# Stepwise replacements in a minibinder against a ParE-like toxin

The target is a bacterial ParE-like toxin domain-containing protein of a type II toxin-antitoxin system.

Target sequence: MRTTFKKAFAQFVKKASKPLQLVIEIKVAEVCNNPRIGQQKHGDLQGVFVYKFRFNTQEYLMAYQFDHFAGVTEITWIEFSQIGPHENFYTQLKKSIRFK

Starting binder sequence: SEEELREKAEALREALINFSIAKSEFKRIAENDEPVEGENGSSKVYPNEEVADAYSAYFDAEDNLNDAGAILAEALGLEYDFDLQ

Predicted structure:
């Protein structure tokens, strides 16, 4: 399975504290093992999944896409587009998706 | 089908009820607490765990409400702007 990270995701991780970086690594692995654990989004976010987790009383969201066809026994790719706290998360994500 | 639309409308109604409850619970629990800015200066953090839990539950209910609205709008062929943040 091929795993990729968009610039916004990578930049957030680079600036995050080391404890948060370790938690993010664990959560990325969990999503990669079972991408359907995130909440599927709809409307202008169609095709996006969001996984939520909490660290030090702060909720963080990870947005990603993957090969989610029904009946697929192996997922071939997953891409993590954005990570951050809830504030302005979807507004920023919508801008990213609309450019593509 | 009318049955599928009714099911989606019921899901939206439940999401509205849940959002109203979560909002009221957050306002009640957070009545005397002030948030601080989180890491990177752009988020609100409540140091008290009970308040932080209620704040997260309010977010989650808002997201669920928006999703239910988008699902129903799609079934009706309507556009839906996911913008409850």
């Amino acid at each position: 399975m091929r795993t990729t990270f968009k610039k916004a995701f990578a930049q957030f991780v680079k600036k995050a504290s080391k404890p948060l970086q370790l938690v993010i690594e664990i959560k990325v692995a969990e999503v990669c093992n079972n991408p359907r654990i995130g909440q599927q989004k709809h409307g202008d976010l169609q095709g996006v999944f969001v996984y939520k987790f909490r660290f030090n009383t702060q909720e963080y969201l990870m947005a990603y896409q993957f090969d989610h066809f029904a009946g697929v026994t192996e997922i071939t790719w997953i891409e993590f587009s954005q990570i951050g706290p809830h504030e302005n998360f979807y507004t920023q994500l919508k801008k990213s998706i609309r450019f593509k | 089908s009318e049955e599928e639309l009714r099911e989606k409308a019921e899901a939206l109604r439940e999401a509205l009820i849940n959002f109203s409850i979560a909002k009221s619970e957050f306002k009640r629990i957070a009545e005397n607490d002030e948030p601080v800015e989180g890491e990177n200066g752009s988020s609100k953090v409540y140091p008290n765990e009970e308040v932080a839990d209620a704040y997260s539950a309010y977010f989650d209910a808002e997201d669920n409400l928006n999703d239910a609205g988008a699902i129903l709008a799609e079934a009706l062929g309507l556009e839906y702007d996911f913008d409850l943040q």

Every structure and binding outcome here is a model's prediction, and none comes from an experiment.

## Step 1: S43Y/D63L

The binder's loop residue Ser43 hydrogen-bonds to target Gln58 and rests against Pro85. Its Asp63, on helix 2, forms a salt bridge with target Lys52 and hydrogen bonds with His86 and Tyr90.

With tyrosine and leucine in their places, the design is far less likely to bind, by the model, and the start remains the incumbent. No reliable binding arrangement emerges. Leucine cannot reproduce the aspartate's polar bonds, though the bulky tyrosine may also contribute.

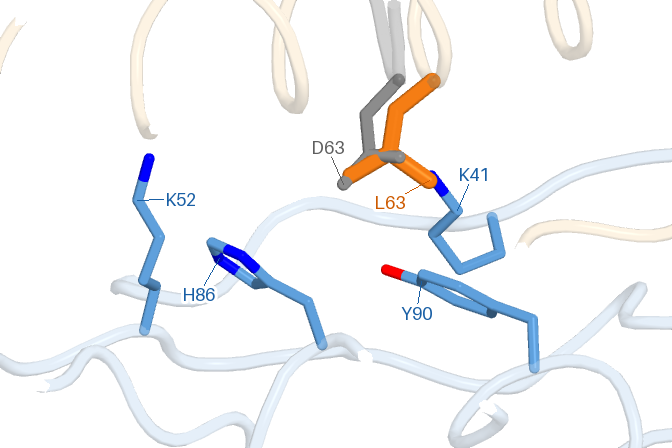
D63L, with the old side chain in gray, the new in orange, and target Lys41, Lys52, His86 and Tyr90 in blue. Here and below, any dashes link polar atoms that lie close in one sampled model; the description keeps to bonds found in a majority of the models.

## Step 2: E39Q/F59L

Binder Glu39, in a loop, grazes target Ser17, Leu20 and Tyr60, while binder Phe59, on helix 2, lies against target His86.

The prediction is essentially unchanged, so the incumbent stays. Gln39 bonds through its backbone to target Gln58, and Leu59 still meets His86, suggesting that this contact does not require an aromatic ring.

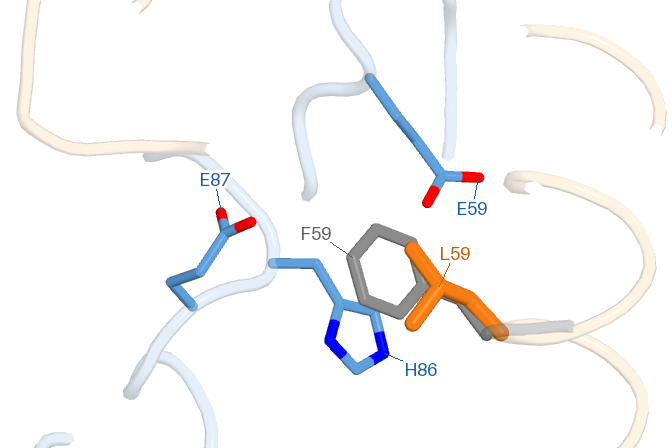
F59L beside target Glu59, His86 and Glu87.

## Step 3: D67W/E74S

On binder helix 2, Asp67 pairs with target Lys41 and hydrogen-bonds to Gln39. Binder Glu74 only brushes target His42.

The result is a large predicted loss, and the model cannot place the binder with confidence. Trading a salt bridge for a bulky neutral ring is a plausible cause, but the serine's effect is not separated.

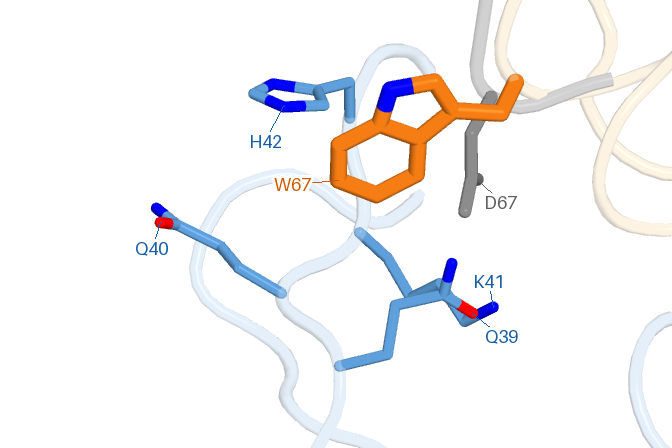
D67W near target Gln39, Gln40, Lys41 and His42.

## Step 4: A52D/F59S

Two nonpolar residues of binder helix 2 become polar: Ala52, which touches target Thr57, and Phe59, which touches target His86.

This variant heavily underperforms in silico, leaving its position on the target uncertain. Serine may be too small to cover His86 as leucine does, or the added charge may suit Thr57 poorly.

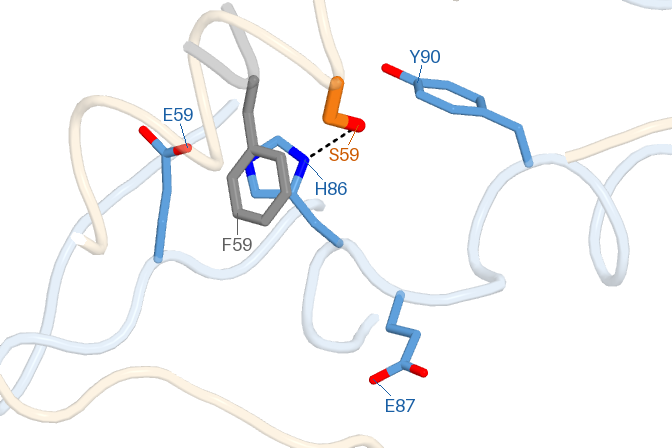
F59S with target Glu59, His86, Glu87 and Tyr90.

## Step 5: D81E/F82Y

In the binder's C-terminal loop, Asp81 forms a salt bridge with target Lys94 and sits near the like-charged target Asp44. Binder Phe82 nestles against target Lys41, Leu45 and Tyr90.

The modelled interface improves greatly, and this design becomes the incumbent. Tyr82 hydrogen-bonds to the backbone of target His42, and the backbones of binder Tyr80 and Tyr82 both bond to target Asp44. Glu81 touches Asp44 and gives up the salt bridge, while helix 2 loses its bonds to target Gln39. The new hydrogen bonds probably outweigh these costs by securing the loop, although neither replacement is tested alone.

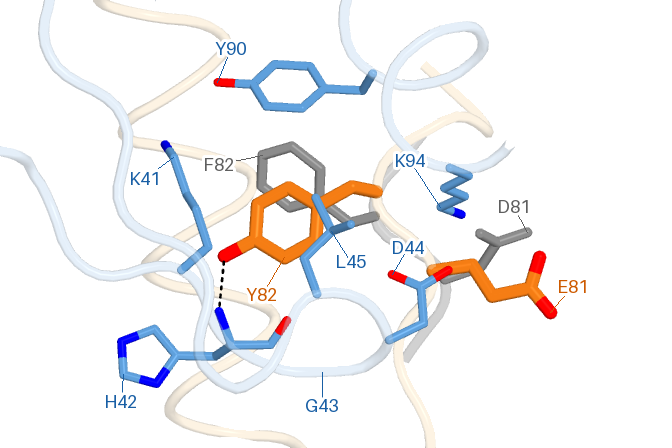
D81E/F82Y among target Lys41, His42, Asp44, Leu45, Tyr90 and Lys94.

## Step 6: N40D/A70V

Binder loop residue Asn40 leans on target Phe12 and Lys15, and Ala70 of binder helix 2 meets target His42.

A predicted loss follows. Val70 keeps its contact, but Asp40 leaves its partners, and binder Glu39 loses target Ser17 and Leu20. A charge beside the nonpolar Phe12 may be unfavorable enough to shift the loop.

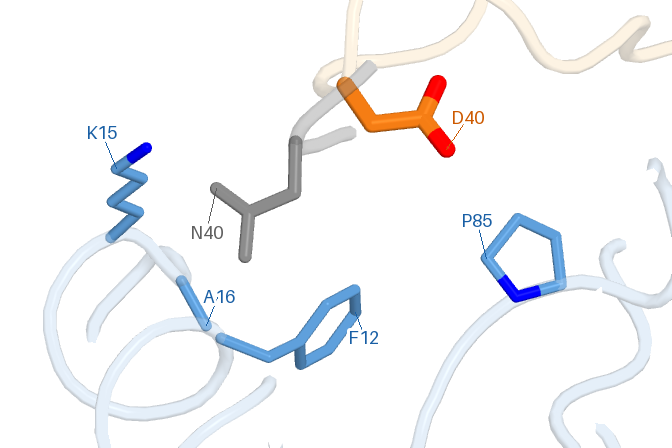
N40D with target Phe12, Lys15, Ala16 and Pro85.

## Step 7: E62T/D63Y

Glu62 on binder helix 2 has no lasting partner, whereas its neighbor Asp63 engages target Lys52 and Tyr90.

By the model, binding becomes much less likely, and no dependable complex forms. As in step 1, removing the carboxylate that pairs with Lys52 is a likely explanation.

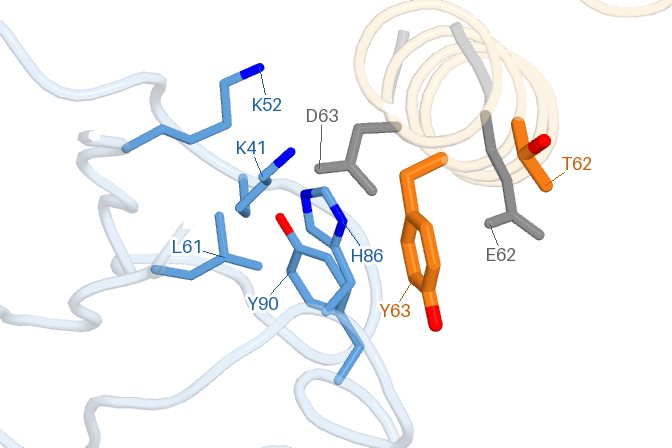
E62T/D63Y near target Lys41, Lys52, His86 and Tyr90.

## Step 8: N40G/Y55W/D63N

Binder Asn40 contacts target Phe12 and Lys15. On binder helix 2, Tyr55 hydrogen-bonds to target Glu87, and Asp63 holds target Lys52 and Tyr90.

The modelled interface deteriorates. Gly40 and Trp55 only skim the target, while Asn63 hydrogen-bonds to target Gln39, Lys41 and Tyr90 without the salt bridge. Asparagine's similar size and polarity may explain why the loss is milder than with leucine or tyrosine.

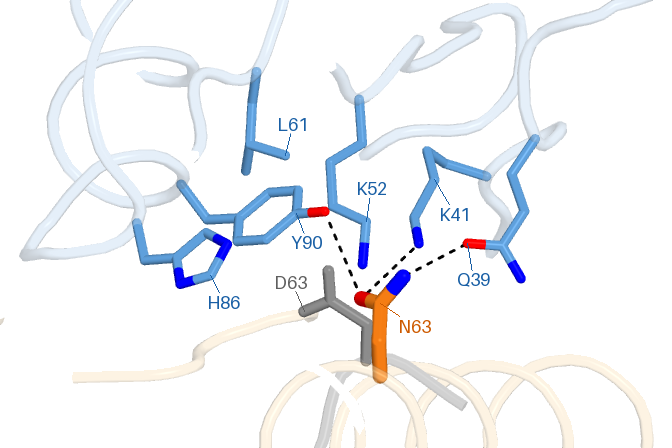
D63N among target Gln39, Lys41, Lys52 and Tyr90.

## Step 9: N40A/S56I

Binder Asn40, against target Phe12 and Lys15, becomes alanine. Ser56 on binder helix 2, just within reach of target Arg54 and Glu59, becomes isoleucine.

The pair outperforms the incumbent in silico and is carried forward. Ala40 retains both partners, and Ile56 now lies against Arg54 and Glu59. Isoleucine plausibly covers the hydrocarbon stems of these charged side chains, while a methyl group appears sufficient beside Phe12.

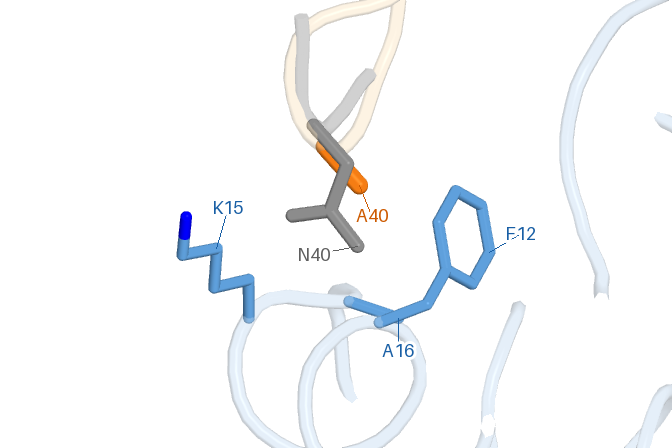
N40A beside target Phe12, Lys15 and Ala16.

## Step 10: I56H/D67W

Binder Ile56 covers target Arg54 and Glu59, and binder Asp67 pairs with target Lys41.

The predicted loss is large. His56 adds hydrogen bonds to the backbone of target Thr57 and Glu59, and Trp67 touches target Gln39 and His42. However, the Lys41 salt bridge disappears, binder Asp63 loses target Tyr90, and binder Tyr82 loses Lys41. Tryptophan may disturb contacts more valuable than those it adds, consistent with step 3.

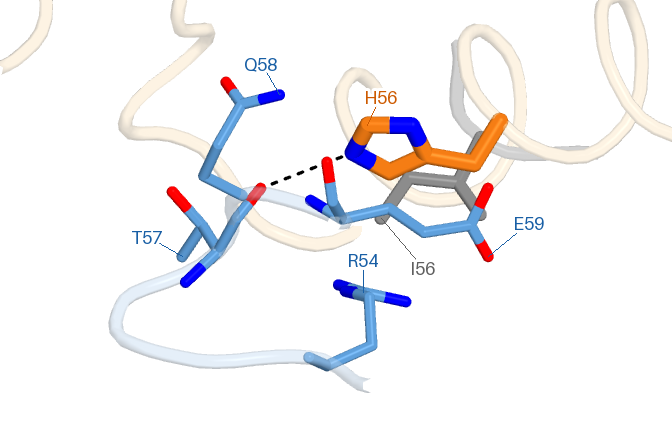
I56H with target Arg54, Thr57, Gln58 and Glu59.

## Step 11: E62L/D83N

Binder Glu62 has a glancing contact with target His86. Asp83, in the binder's terminal loop, touches target Tyr90 and hydrogen-bonds to Thr91.

The variant performs about equally in silico and is not kept. Leu62 finds no steady partner, and Asn83 bonds to target Lys94 instead, so one polar contact may simply offset another.

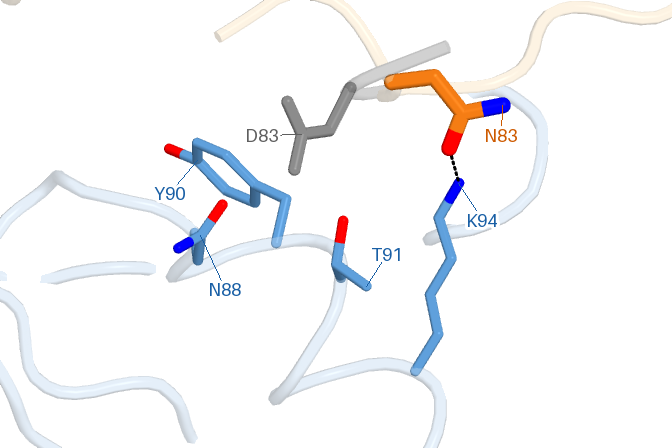
D83N near target Asn88, Tyr90, Thr91 and Lys94.

## Step 12: V45N/E62L/D63Y

In the binder, loop residue Val45 rests on target Gln58, Glu62 brushes target His86, and Asp63 bonds to target Lys52, His86 and Tyr90.

The design falls far behind in silico, with no trustworthy placement. Since Leu62 is tolerated in step 11, suspicion falls on Tyr63, with a possible contribution from Asn45.

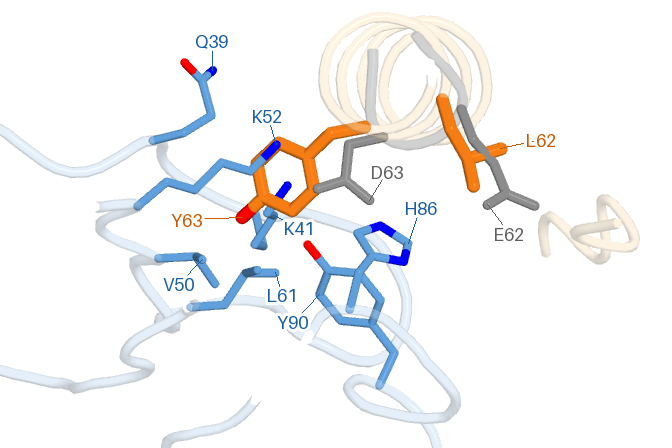
E62L/D63Y overlaid on the earlier design's pose, with target Lys41, Lys52, His86 and Tyr90.

## Step 13: E34G/F59Y/Y82F

Binder loop residue Glu34 makes no regular target contact, and binder Phe59 meets target His86 and Glu87. Binder Tyr82 bonds to the backbone of target His42 while touching Lys41, Leu45 and Tyr90.

The model rates this combination less likely to bind. Gly34 stays uninvolved, Tyr59 keeps His86, and Phe82 loses His42 while retaining its other partners. That points to a useful role for the hydroxyl of Tyr82, without isolating it.

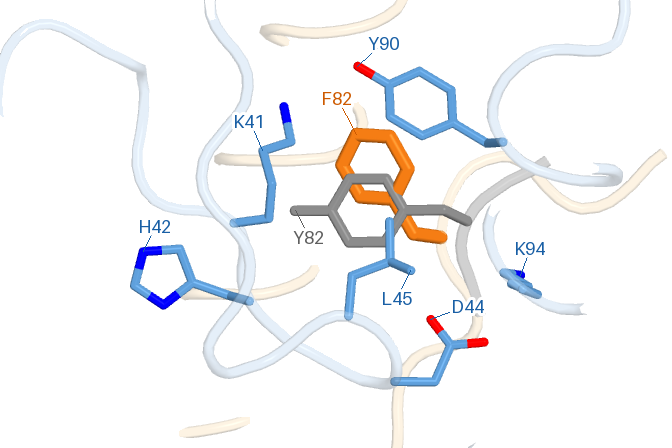
Y82F among target Lys41, His42, Asp44, Leu45 and Tyr90.

## Step 14: D60K/D63A

Asp60 and Asp63 of binder helix 2 both pair with target Lys52. The former also lies near target Glu59, and the latter bonds to target His86 and Tyr90.

A steep predicted loss results, and the binding geometry is unresolved. Any relief of repulsion from Glu59 is probably overwhelmed by removing both salt bridges and placing a positive charge beside Lys52.

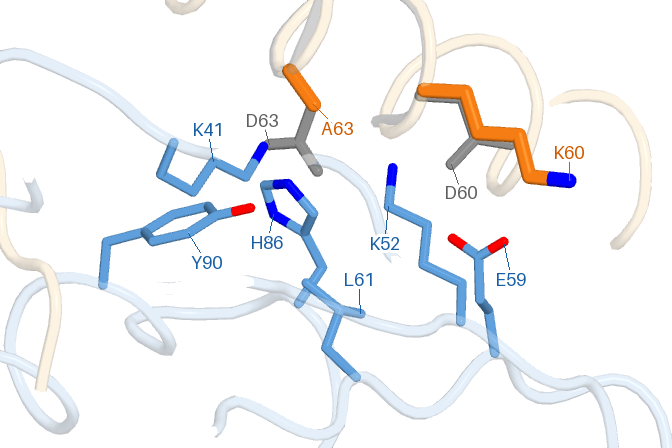
D60K/D63A overlaid on the earlier design's pose, with target Lys52, Glu59, His86 and Tyr90.

## Step 15: E39L/E62K/A70L

In the incumbent, Glu39 hydrogen-bonds to target Ser17 and touches Leu20. Binder Glu62 grazes target His86, and binder Ala70 meets target His42.

The modelled interface deteriorates sharply. Leu39 moves to target Phe12, and binder Ala40 loses both Phe12 and Lys15. Lys62 has no stable partner, while Leu70 reaches target His42 and Gly43. Losing the polar attachment at Ser17 may displace the loop, though the other replacements could share the blame.

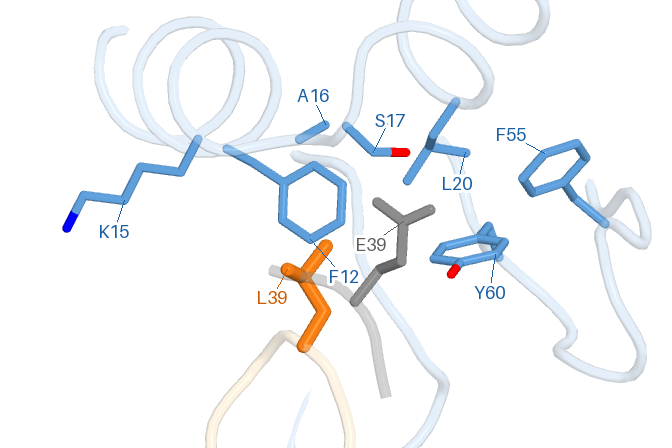
E39L with target Phe12, Lys15, Ser17 and Leu20.

## Step 16: K44R/Y80V

Both sites are in binder loops: Lys44 lightly contacts target Gln58 and Glu87, and Tyr80 shares a backbone hydrogen bond with target Asp44.

This pair underperforms in silico. Arg44 remains peripheral, and Val80 keeps the backbone bond and touches target Gly43, but binder Tyr82 loses target His42. The branched valine may reshape the loop, costing the same contact as in step 13.

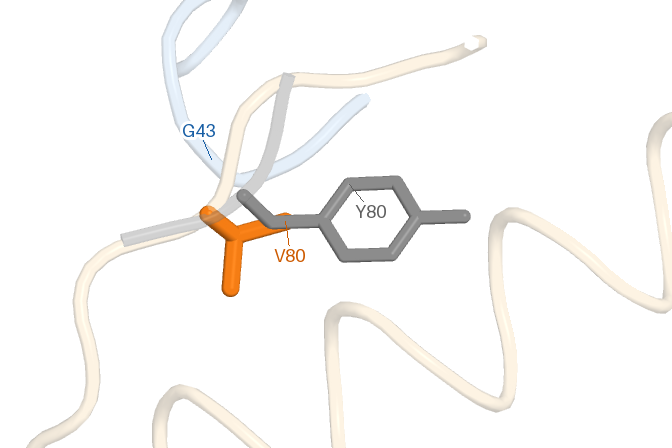
Y80V beside target Gly43.

## Step 17: Y55H/F59Y/E74D

Along binder helix 2, Tyr55 bonds to target Glu87, Phe59 lies against target His86 and Glu87, and Glu74 skims target His42 and Gln46.

The replacements bring a predicted gain and are kept. His55 has no persistent contact, Tyr59 stays on His86, and Asp74 hydrogen-bonds to the backbone of target Gly43. That bond may help, but Glu74 also makes it in steps 15 and 16, so the contacts do not fully explain the gain.

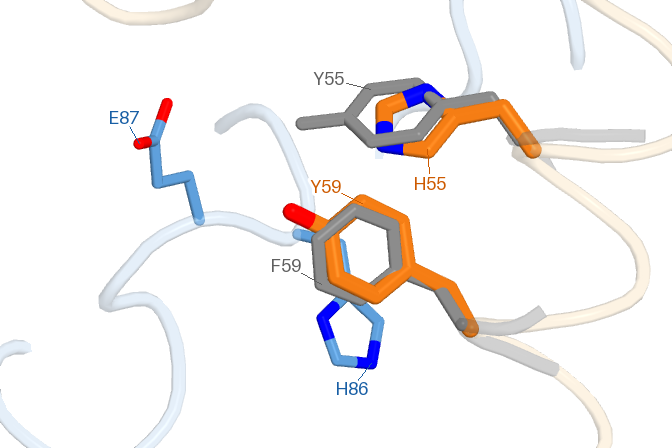
Y55H/F59Y near target His86 and Glu87.

## The resulting design

The best design comes from step 17 and carries N40A/Y55H/S56I/F59Y/E74D/D81E/F82Y. By the model, it is far more likely to bind than the start, and its interface is predicted with confidence.

Final sequence: SEEELREKAEALREALINFSIAKSEFKRIAENDEPVEGEAGSSKVYPNEEVADAHIAYYDAEDNLNDAGAILADALGLEYEYDLQ

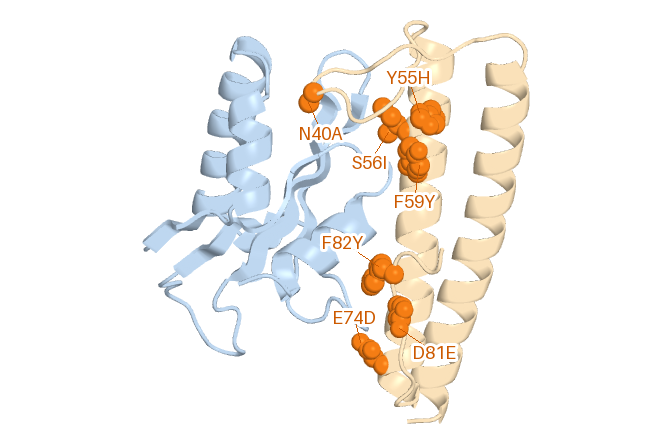
The final complex, with the target in pale blue, the binder in pale orange and side chains that differ from the start as orange spheres.

## What this target wants from a binder

The predictions favor an acidic face on binder helix 2: Asp53 for target Arg54, Asp60 and Asp63 for target Lys52, and Asp67 for target Lys41. Alongside these charges, they favor isoleucine at binder position 56 and a sizeable side chain at 59 to cover target His86, whether tyrosine, phenylalanine or leucine.

In the binder's loops, the favored residues are Tyr82, which combines ring packing with a bond to the target's His42 backbone, Glu39 for hydrogen bonding to target Ser17, and a small neutral Ala40 against target Phe12.

The predictions argue against replacing binder Asp63, since every such variant loses ground. They also discourage tryptophan at binder position 67, serine at 59, leucine at 39, aspartate or glycine at 40, larger residues at 70, and changes that pull Tyr82 away from target His42. Because all replacements come in groups, these single-position preferences remain inferences.